Target, a diguanylate cyclase (GGDEF) domain-containing protein from Halobacillus dabanensis, possibly a single domain of it: MTSLYNRRHFYPYVEEKVKAAQQKEDPISLILIDFNNFKDINDHLGHQEGDQVLKSFANLLLAIRKNFDGAFRFGGDEFVLVIPGCGEETAEEIARKLNQDIKNLHKKASISYGFIELTHFDESDSMSIDNYLNIADKRMYDNKNYAKR

Starting design, a 73-residue minibinder: SEERERLIENLLMIAASFLESLGITDPERLEQAFPPIYEAIRENLGLEDSPELREAMRETFFEFVEEEEEENQ

Modelled complex:
């Protein structure tokens, strides 16, 4: 496997999916996801419990695998989902459910997430894909602050 | 198919990120973590176990692990 699933392939993929969504007048959203630091969980896992957590995690991803057709890594533990046909309310539901399912794997497990619908790719709007990512990143940061409360 | 291969690659990428978030970065522990991930993906997708499939998925998994280590420096 190569780094072809990194930032370099993200932008062409998003541009392609946005054009298709605009032609169909369908929504499209991004979900930025960061696994919260799980190191304390690992320190307390036995061999058998650790294997079960990993199997459950993989099965969780496979149960919702349609959402990972457009997944891209942005850092060591950050990734972005590009989801055609998905409005902002649905994007929030997907992210919230993923977080809940991650929490069901282990009581200390969680994700941080931010989402945004790509609503205005017109010629008069200077909003770039990077601007959408910045908004989603800020929402992810705010999500972390609310989770601490 | 190409779609299935992309899905497998994305699942392995996300699994590598998950292991990083657990602090599992030691090569010996990563080797121990791969078999449960491989079996879950293989079984769910109805793939037959084979040394070729396991090695291909293992190589892909460790490529993503290596990429994460470089980005965390």
């Amino acid at each position: 496997m190569t780094s072809l699933y990194n930032r370099r392939h993200f932008y062409p993929y998003v541009e392609e999916k946005v054009k298709a969504a605009q032609q169909k007048e369908d929504p499209i959203s991004l979900i930025l996801i960061d696994f919260n630091n799980f190191k304390d969980i690992n320190d307390h896992l036995g061999h058998q419990e650790g294997d079960q957590v990993l199997k459950s995690f993989a099965n969780l991803l496979l149960a919702i695998r349609k959402n990972f057709d457009g997944a891209f890594r942005f850092g060591g533990d950050e990734f972005v989902l590009v989801i055609p046909g998905c409005g902002e309310e649905t994007a929030e539901e997907i992210a919230r459910k993923l977080n809940q399912d991650i929490k069901n794997l282990h009581k200390k497990a969680s994700i941080s997430y931010g989402f945004i619908e790509l609503t205005h790719f017109d010629e008069s709007d200077s909003m770039s894909i990077d601007n959408y990512l910045n908004i989603a990143d800020k929402r992810m940061y705010d999500n972390k602050n609310y989770a601490k409360r | 198919s190409e779609e299935r291969e992309r899905l497998i690659e994305n699942l392995l990428m996300i699994a590598a990120s998950f292991l990083e978030s657990l602090g599992i970065t030691d090569p010996e522990r990563l080797e121990q973590a791969f078999p449960p991930i491989y079996e879950a993906i293989r079984e769910n997708l109805g793939l037959e176990d084979s040394p070729e499939l396991r090695e291909a998925m293992r190589e892909t998994f460790f490529e993503f692990v290596e990429e994460e280590e470089e980005e965390n420096q």

The site is a hydrophobic groove lined by target Phe35, Phe38, Leu54, Phe57, Leu61, Phe68 and Phe79, with Arg65 and Arg73 at its edges. Binder helix 1 lies in the groove, flanked by helices 2 and 3. All structures and effects on binding here are computed, so they are plausible estimates rather than measurements.

Step 1 makes the binder mutations Leu7Trp, Ile37Met and Ala40Leu. Leu7 in helix 1 rests on target Arg65, while the other two, in helix 2, graze the area around target Ala58. The variant scores below the starting design, which remains the incumbent. No reliable pose emerges, perhaps because the added bulk does not fit.

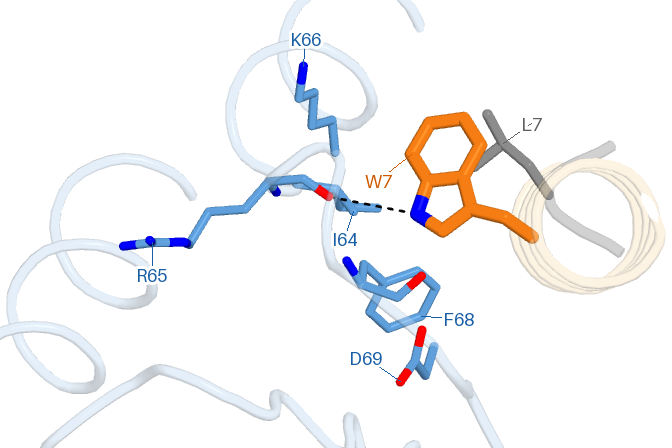
Leu7Trp near target Arg65 and Phe68, with the old side chain gray, the new one orange and target residues blue. Dashes in these pictures mark polar contacts in a single prediction; the text follows the consensus of the predictions, so the two can differ.

Step 2 combines Asn10Asp, Ser21Asn and Asn44Ser. Asn10 hydrogen-bonds to the target backbone at Phe68 and Asp69, Ser21 meets target Phe35 and Phe38, and Asn44 touches target Leu62. Predicted affinity is about unchanged, and the incumbent stays. The new residues hydrogen-bond to target Ala71, Asp77 and Arg65 respectively, but lost packing by binder Ile14 and Phe18 may offset this.

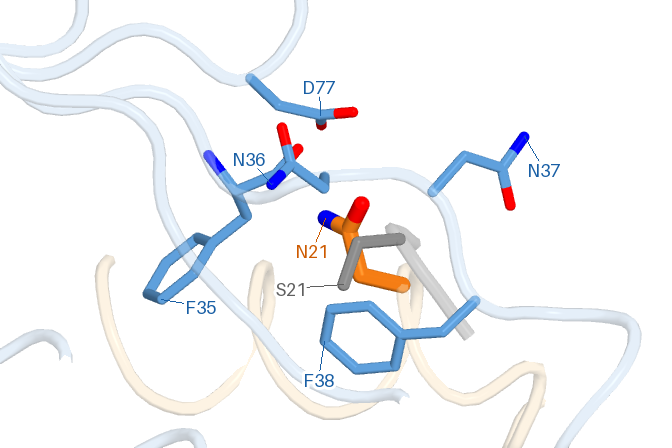
Ser21Asn beside target Phe35, Phe38 and Asp77.

Step 3 tries Ser17Tyr and Asn44Val. Ser17 touches target Phe35 and bonds to the Gly76 backbone, while Asn44 lies against target Leu62. The pair ranks lower and cannot be placed with confidence. A rigid ring may fit poorly at position 17, or position 44 may prefer a polar group.

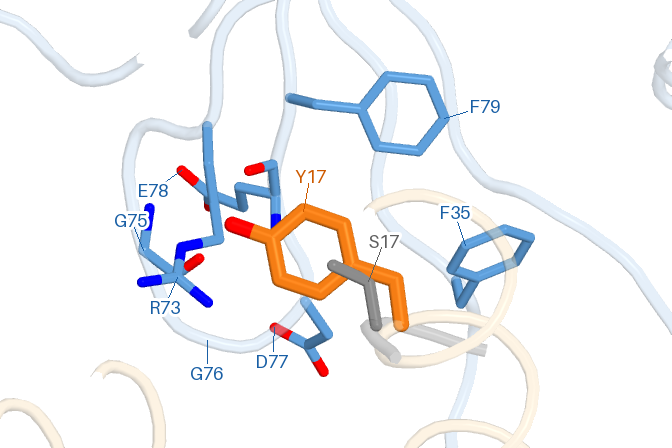
Ser17Tyr, overlaid on the earlier pose, near target Phe35 and Phe79.

Step 4 introduces Leu19Phe, Leu22Met, Pro36Glu and Ile41Arg. On the target, the first old residue contacts Leu54, the second Phe38 and Ile41, the third Lys55 and the fourth Leu62. The calculation strongly disfavors the set and finds no dependable pose. Placing a charged arginine against a leucine is one possible cause.

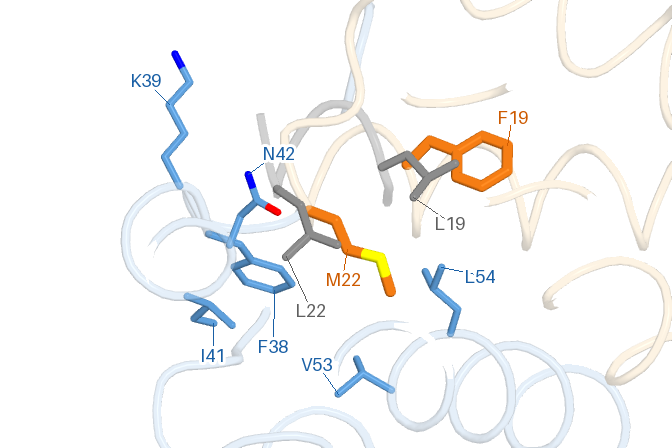
Leu22Met and Leu19Phe, overlaid on the earlier pose, near target Phe38 and Leu54.

Step 5 pairs Glu9Val with Phe18Glu. Glu9 only brushes target Met1, whereas Phe18 sits among target Phe35, Phe38, Val53, Leu54 and Phe57. Predicted affinity is far lower, and the pose is unresolved. The likeliest cost is exchanging an aromatic anchor for a carboxylate, which must shed water to enter this oily pocket.

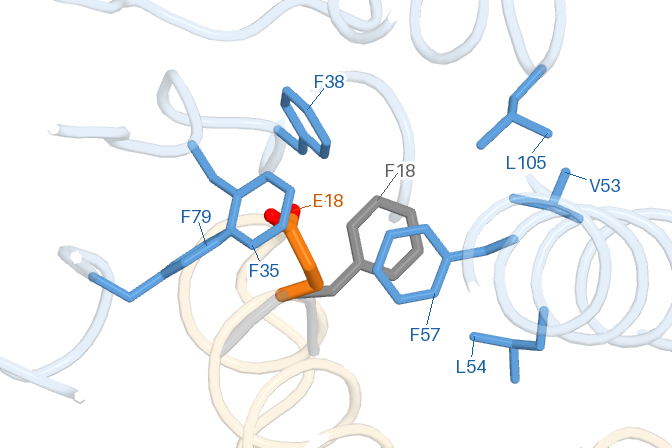
Phe18Glu, overlaid on the earlier pose, among target Phe35, Phe38 and Phe57.

Step 6 makes Asn10Ser, Leu22Ala and Asn44Asp. Asn10 bonds to the target's Phe68 and Asp69 backbone, Leu22 leans on target Phe38 and Ile41, and Asn44 meets target Leu62. The variant ranks higher and becomes the incumbent. Ser10 bonds to the backbone of target Ala71, Ala22 still reaches target Phe38, and Asp44 forms a salt bridge with target Arg65. That charge pair plausibly helps, though the three effects cannot be separated.

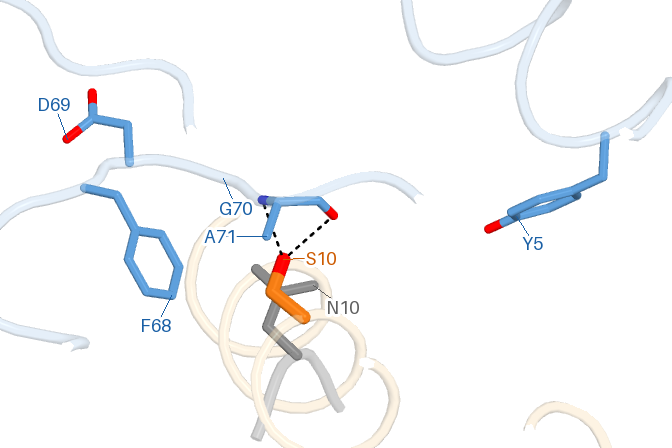
Asn10Ser beside target Phe68, Asp69 and Ala71.

Step 7 brings Met13Leu and Glu71Ala. Met13 covers the target's strand residues Ala71, Phe72, Arg73 and Phe79, and Glu71 in helix 3 bonds to the backbone of target Gly76. The pair is predicted to boost binding and is carried forward. Leu13 keeps the same partners, while Ala71 loses the hydrogen bond. The contacts do not explain the gain, although leucine's lower flexibility might contribute.

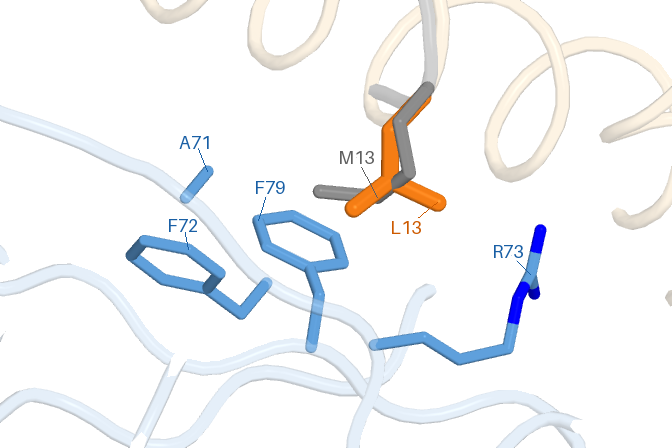
Met13Leu against target Ala71, Phe72, Arg73 and Phe79.

Step 8 tests Pro36Ile and Glu70Ala. Pro36 scarcely reaches target Ala58, and Glu70 has no lasting target partner. The variant scores about level with the incumbent and is not kept. Ile36 lies against target Asp51, Leu54 and Lys55, so extra packing need not bring a predicted gain.

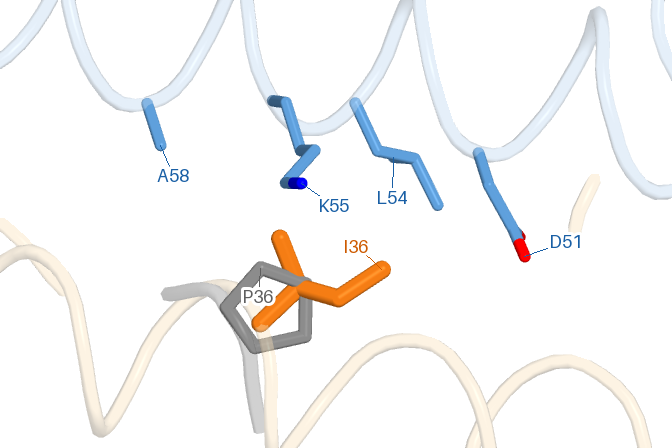
Pro36Ile near target Asp51, Leu54 and Lys55.

Step 9 applies Leu13Met and Ala22Leu. Leu13 lies on the target's strands, and Ala22 adjoins target Phe38 and Ile41. The result scores far below the incumbent. Met13 has the same neighbors as leucine, while Leu22 touches target Phe38 and makes a backbone hydrogen bond to Asn42. At least one of Leu13 and Ala22 evidently matters, but the contacts do not show why.

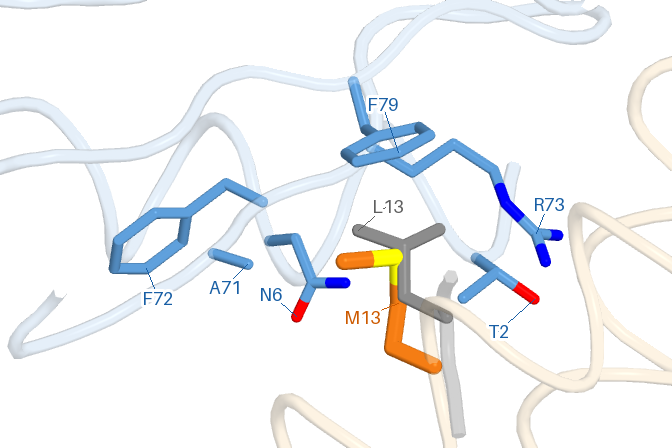
Leu13Met against target Ala71, Phe72, Arg73 and Phe79.

Step 10 combines Glu9Trp and Phe64Asn. Glu9 skims target Tyr5, and Phe64 in helix 3 has a backbone hydrogen bond to target Arg73. The calculation disfavors the pair. Trp9 spreads over target Met1, Thr2, Ser3 and Tyr5, but Asn64 hardly meets target Arg73. A looser hold by helix 3 may outweigh the new packing.

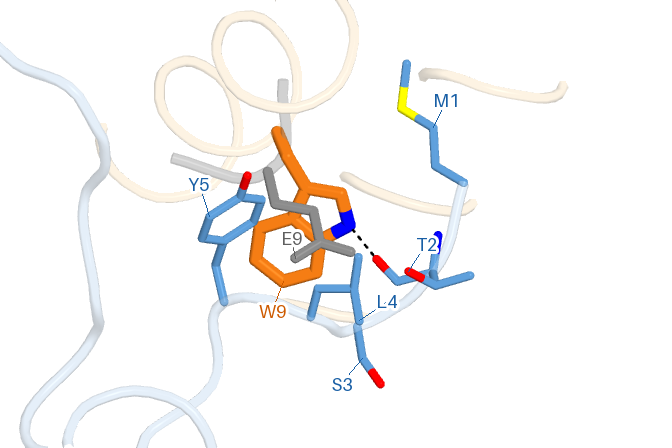
Glu9Trp beside target Met1 through Tyr5.

Step 11 introduces Ile14Thr, Ser17Asn, Ala22Ser and Ala40Lys. Ile14 nestles among target Phe35, Leu61, Phe68, Ala71 and Phe79. Ser17 shares target Phe35 and Phe79, Ala22 meets target Phe38 and Ile41, and Ala40 touches target Ala58. The variant ranks far lower, with no trustworthy pose. These polar replacements probably suit the largely hydrophobic surface badly.

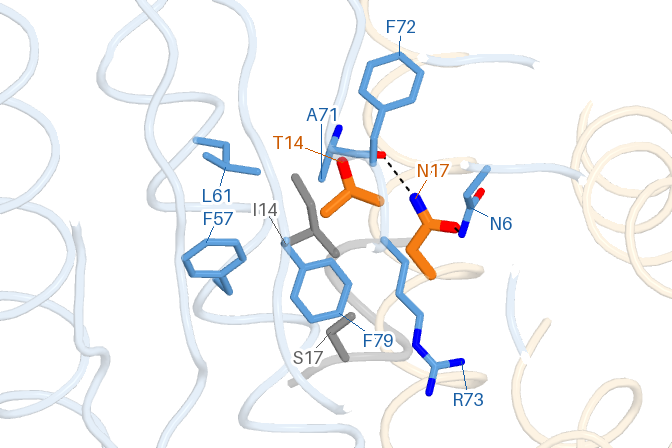
Ile14Thr and Ser17Asn near target Phe57, Leu61 and Phe79.

Step 12 makes Ser17Met, Leu19Ile, Pro36Ile and Ser50Thr. Ser17 contacts target Phe35 and Phe79, Leu19 and Pro36 just reach target Leu54 and Ala58 respectively, and loop residue Ser50 has no steady contact. Predicted affinity is higher, and all four join the incumbent. Met17 keeps serine's partners and extends to target Arg73, Asp77 and Glu78. Both isoleucines engage target Leu54, with Ile36 also on target Asp51 and Lys55. Since Ile36 brought no evident gain in step 8, better filling by flexible Met17 or by Ile19 is the likelier explanation.

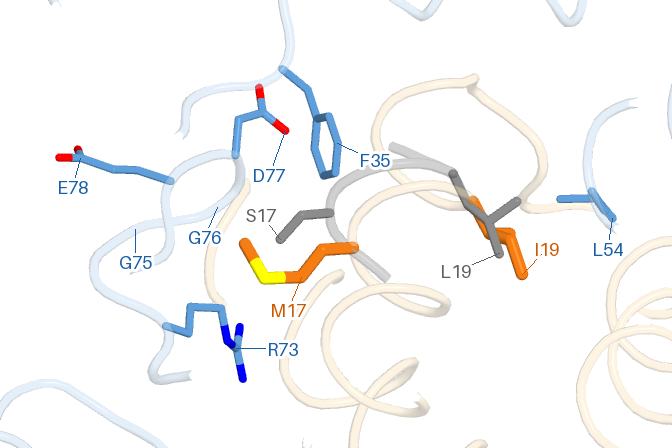
Ser17Met and Leu19Ile with target Phe35, Leu54, Arg73 and Asp77.

Step 13 tries Met17Ser and Ala33Gly. Met17 spans target Phe35, Arg73 and Asp77 through Phe79, while Ala33 in helix 2 grazes target Leu54. Together they are predicted to diminish binding. Ser17 retains only the two phenylalanines and Gly33 remains marginal, which suggests that the methionine's reach is useful.

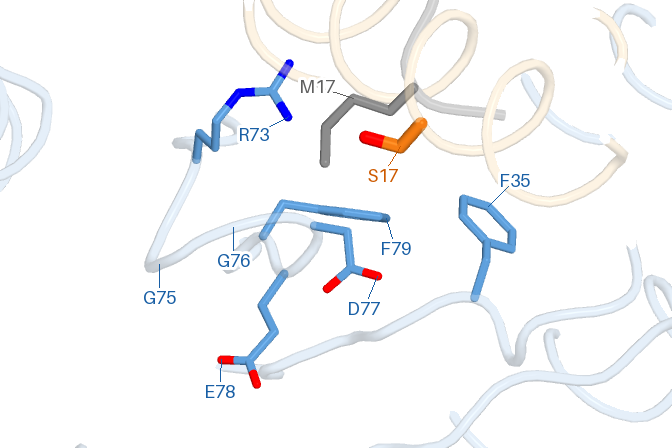
Met17Ser near target Phe35, Arg73 and Phe79.

Step 14 brings Arg6Ser, Leu11Trp and Ser21Tyr. Arg6 rests on target Tyr13 and Gly70, and Leu11 on target Leu61, Leu62 and Phe68. Ser21 sits by target Phe35 and Phe38, bonding to Asp77 and the Lys39 backbone. The set scores far below the incumbent. Ser6 loses contact, Trp11 reaches target Leu60 and Ile64, and Tyr21 reaches target Leu105 and Ala109. Binder Phe18 parts from target Phe38 and Leu54, so the large rings may be unseating it.

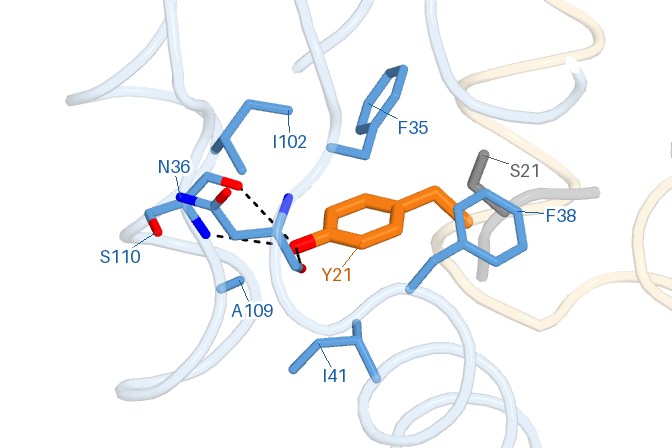
Ser21Tyr among target Phe35, Phe38, Ile41 and Ala109.

Step 15 combines Glu9Asp, Leu13Gln and Asp44His. Glu9 hydrogen-bonds to target Tyr5, Leu13 covers target Ala71 through Arg73, and Asp44 pairs with target Arg65. Predicted affinity is much lower. The pose shifts, Asp9 and Gln13 largely disengage, and His44 meets target Leu61 and Arg65 without a salt bridge. Losing both strand packing and the charge pair could account for this.

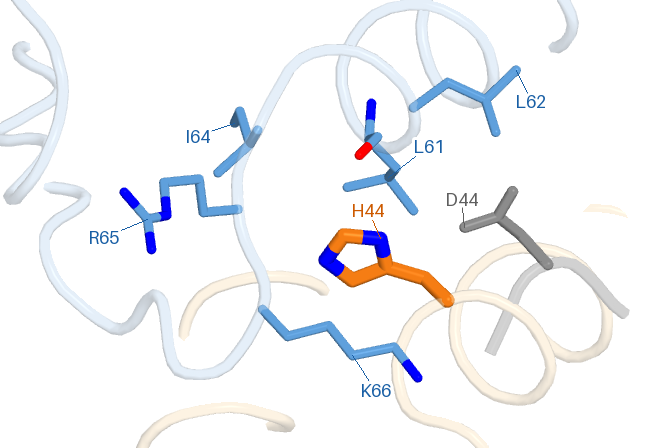
Asp44His beside target Leu61, Leu62 and Arg65.

Step 16 pairs Ala15Val with Ala33Gly. Ala15 lightly touches target Phe57 and Leu61, as Ala33 does target Leu54. The variant scores above the incumbent and replaces it. Val15 now packs against target Phe57, while Gly33 stays peripheral. Because Gly33 also appeared in the disfavored step 13, valine filling a small hydrophobic gap is the more probable source.

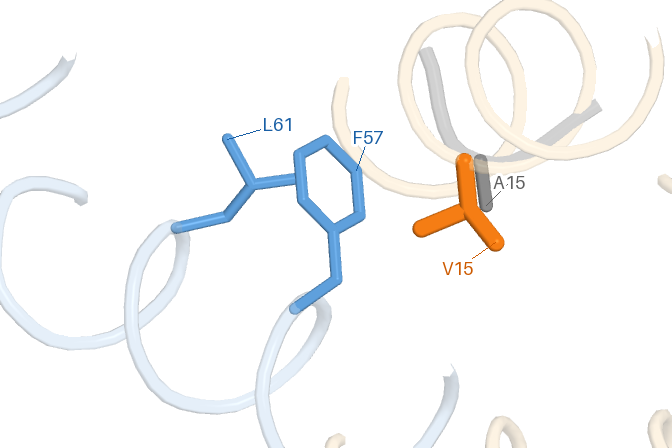
Ala15Val beside target Phe57 and Leu61.

Step 17 tests Leu11Phe and Ile14Trp. Both old residues contact target Leu61 and Phe68, and Ile14 also meets target Phe57, Ala71 and Phe79. The calculation heavily disfavors the pair and yields no convincing placement. This stretch of the groove probably lacks room for both rings.

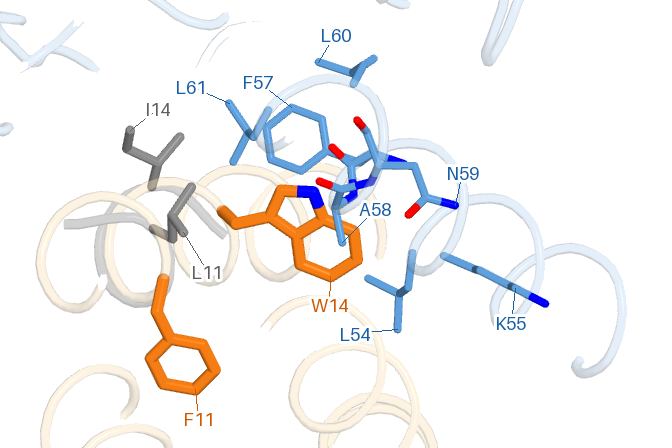
Ile14Trp and Leu11Phe, overlaid on the earlier pose, near target Phe57 and Leu61.

Step 18 makes Val15Ile, Met17Leu, Ala22Met and Gly23Trp. Val15 touches target Phe57, Met17 spans target Phe35, Arg73 and Asp77 through Phe79, and Ala22 and Gly23 bond through their backbones to target Asn42. The variant ranks lower. Ile15 adds target Ala58 and Leu61, but Leu17 loses target Asp77 and Glu78. Met22 and Trp23 trade their hydrogen bonds for packing on target Phe38 and Lys39, and binder Ser21 loses its bonds too. The added bulk seems not to repay these losses.

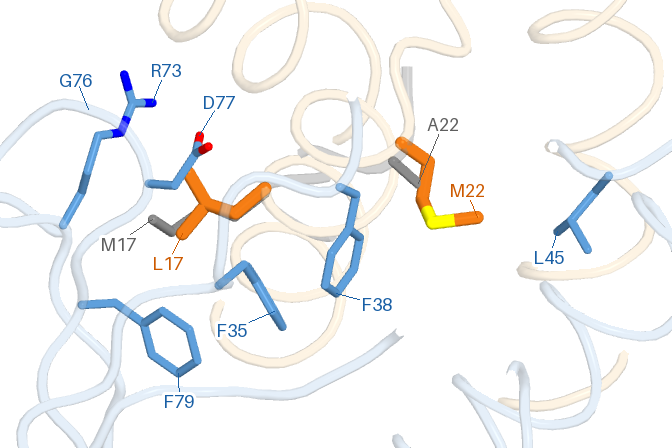
Met17Leu and Ala22Met near target Phe35, Phe38, Arg73 and Phe79.

The best design carries the mutations of steps 6, 7, 12 and 16, and its predicted affinity is far higher than the start's: SEERERLIESLLLIVAMFIESAGITDPERLEQGFPIIYEAIREDLGLEDTPELREAMRETFFEFVEEEEEANQ

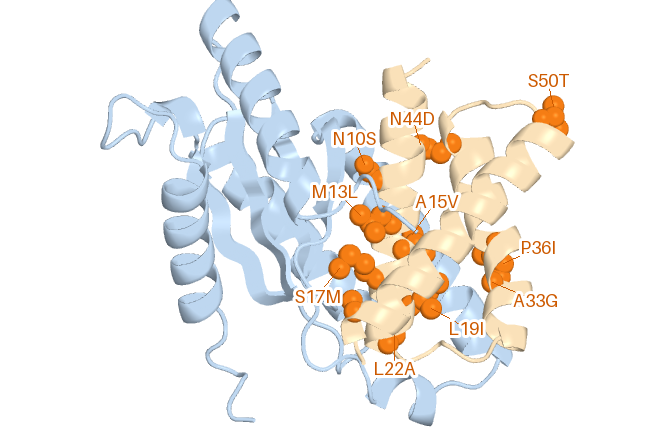
The final complex, target pale blue and binder pale orange, with side chains that differ from the start as orange spheres.

The predictions favor a binder whose helix 1 carries the interface with closely fitted hydrophobic side chains: aromatic Phe18 in the phenylalanine-rich pocket, aliphatic Leu11, Leu13, Ile14, Val15 and Ile19, and long, flexible Met17. Small residues suit binder positions 10 and 21 to 23, where they make hydrogen bonds with target Ala71, Lys39, Asp77 and Asn42. At the edges, the favored design sets acids against the target's arginines, with binder Asp44 facing Arg65 and binder Glu67 and Glu68 facing Arg73.

The calculations argue against polar or charged residues at binder positions 13, 14, 18 and 41, large rings at 7, 11, 14, 17 and 21, and bulk at 22 and 23. Because these mutations come in groups, each preference is an inference.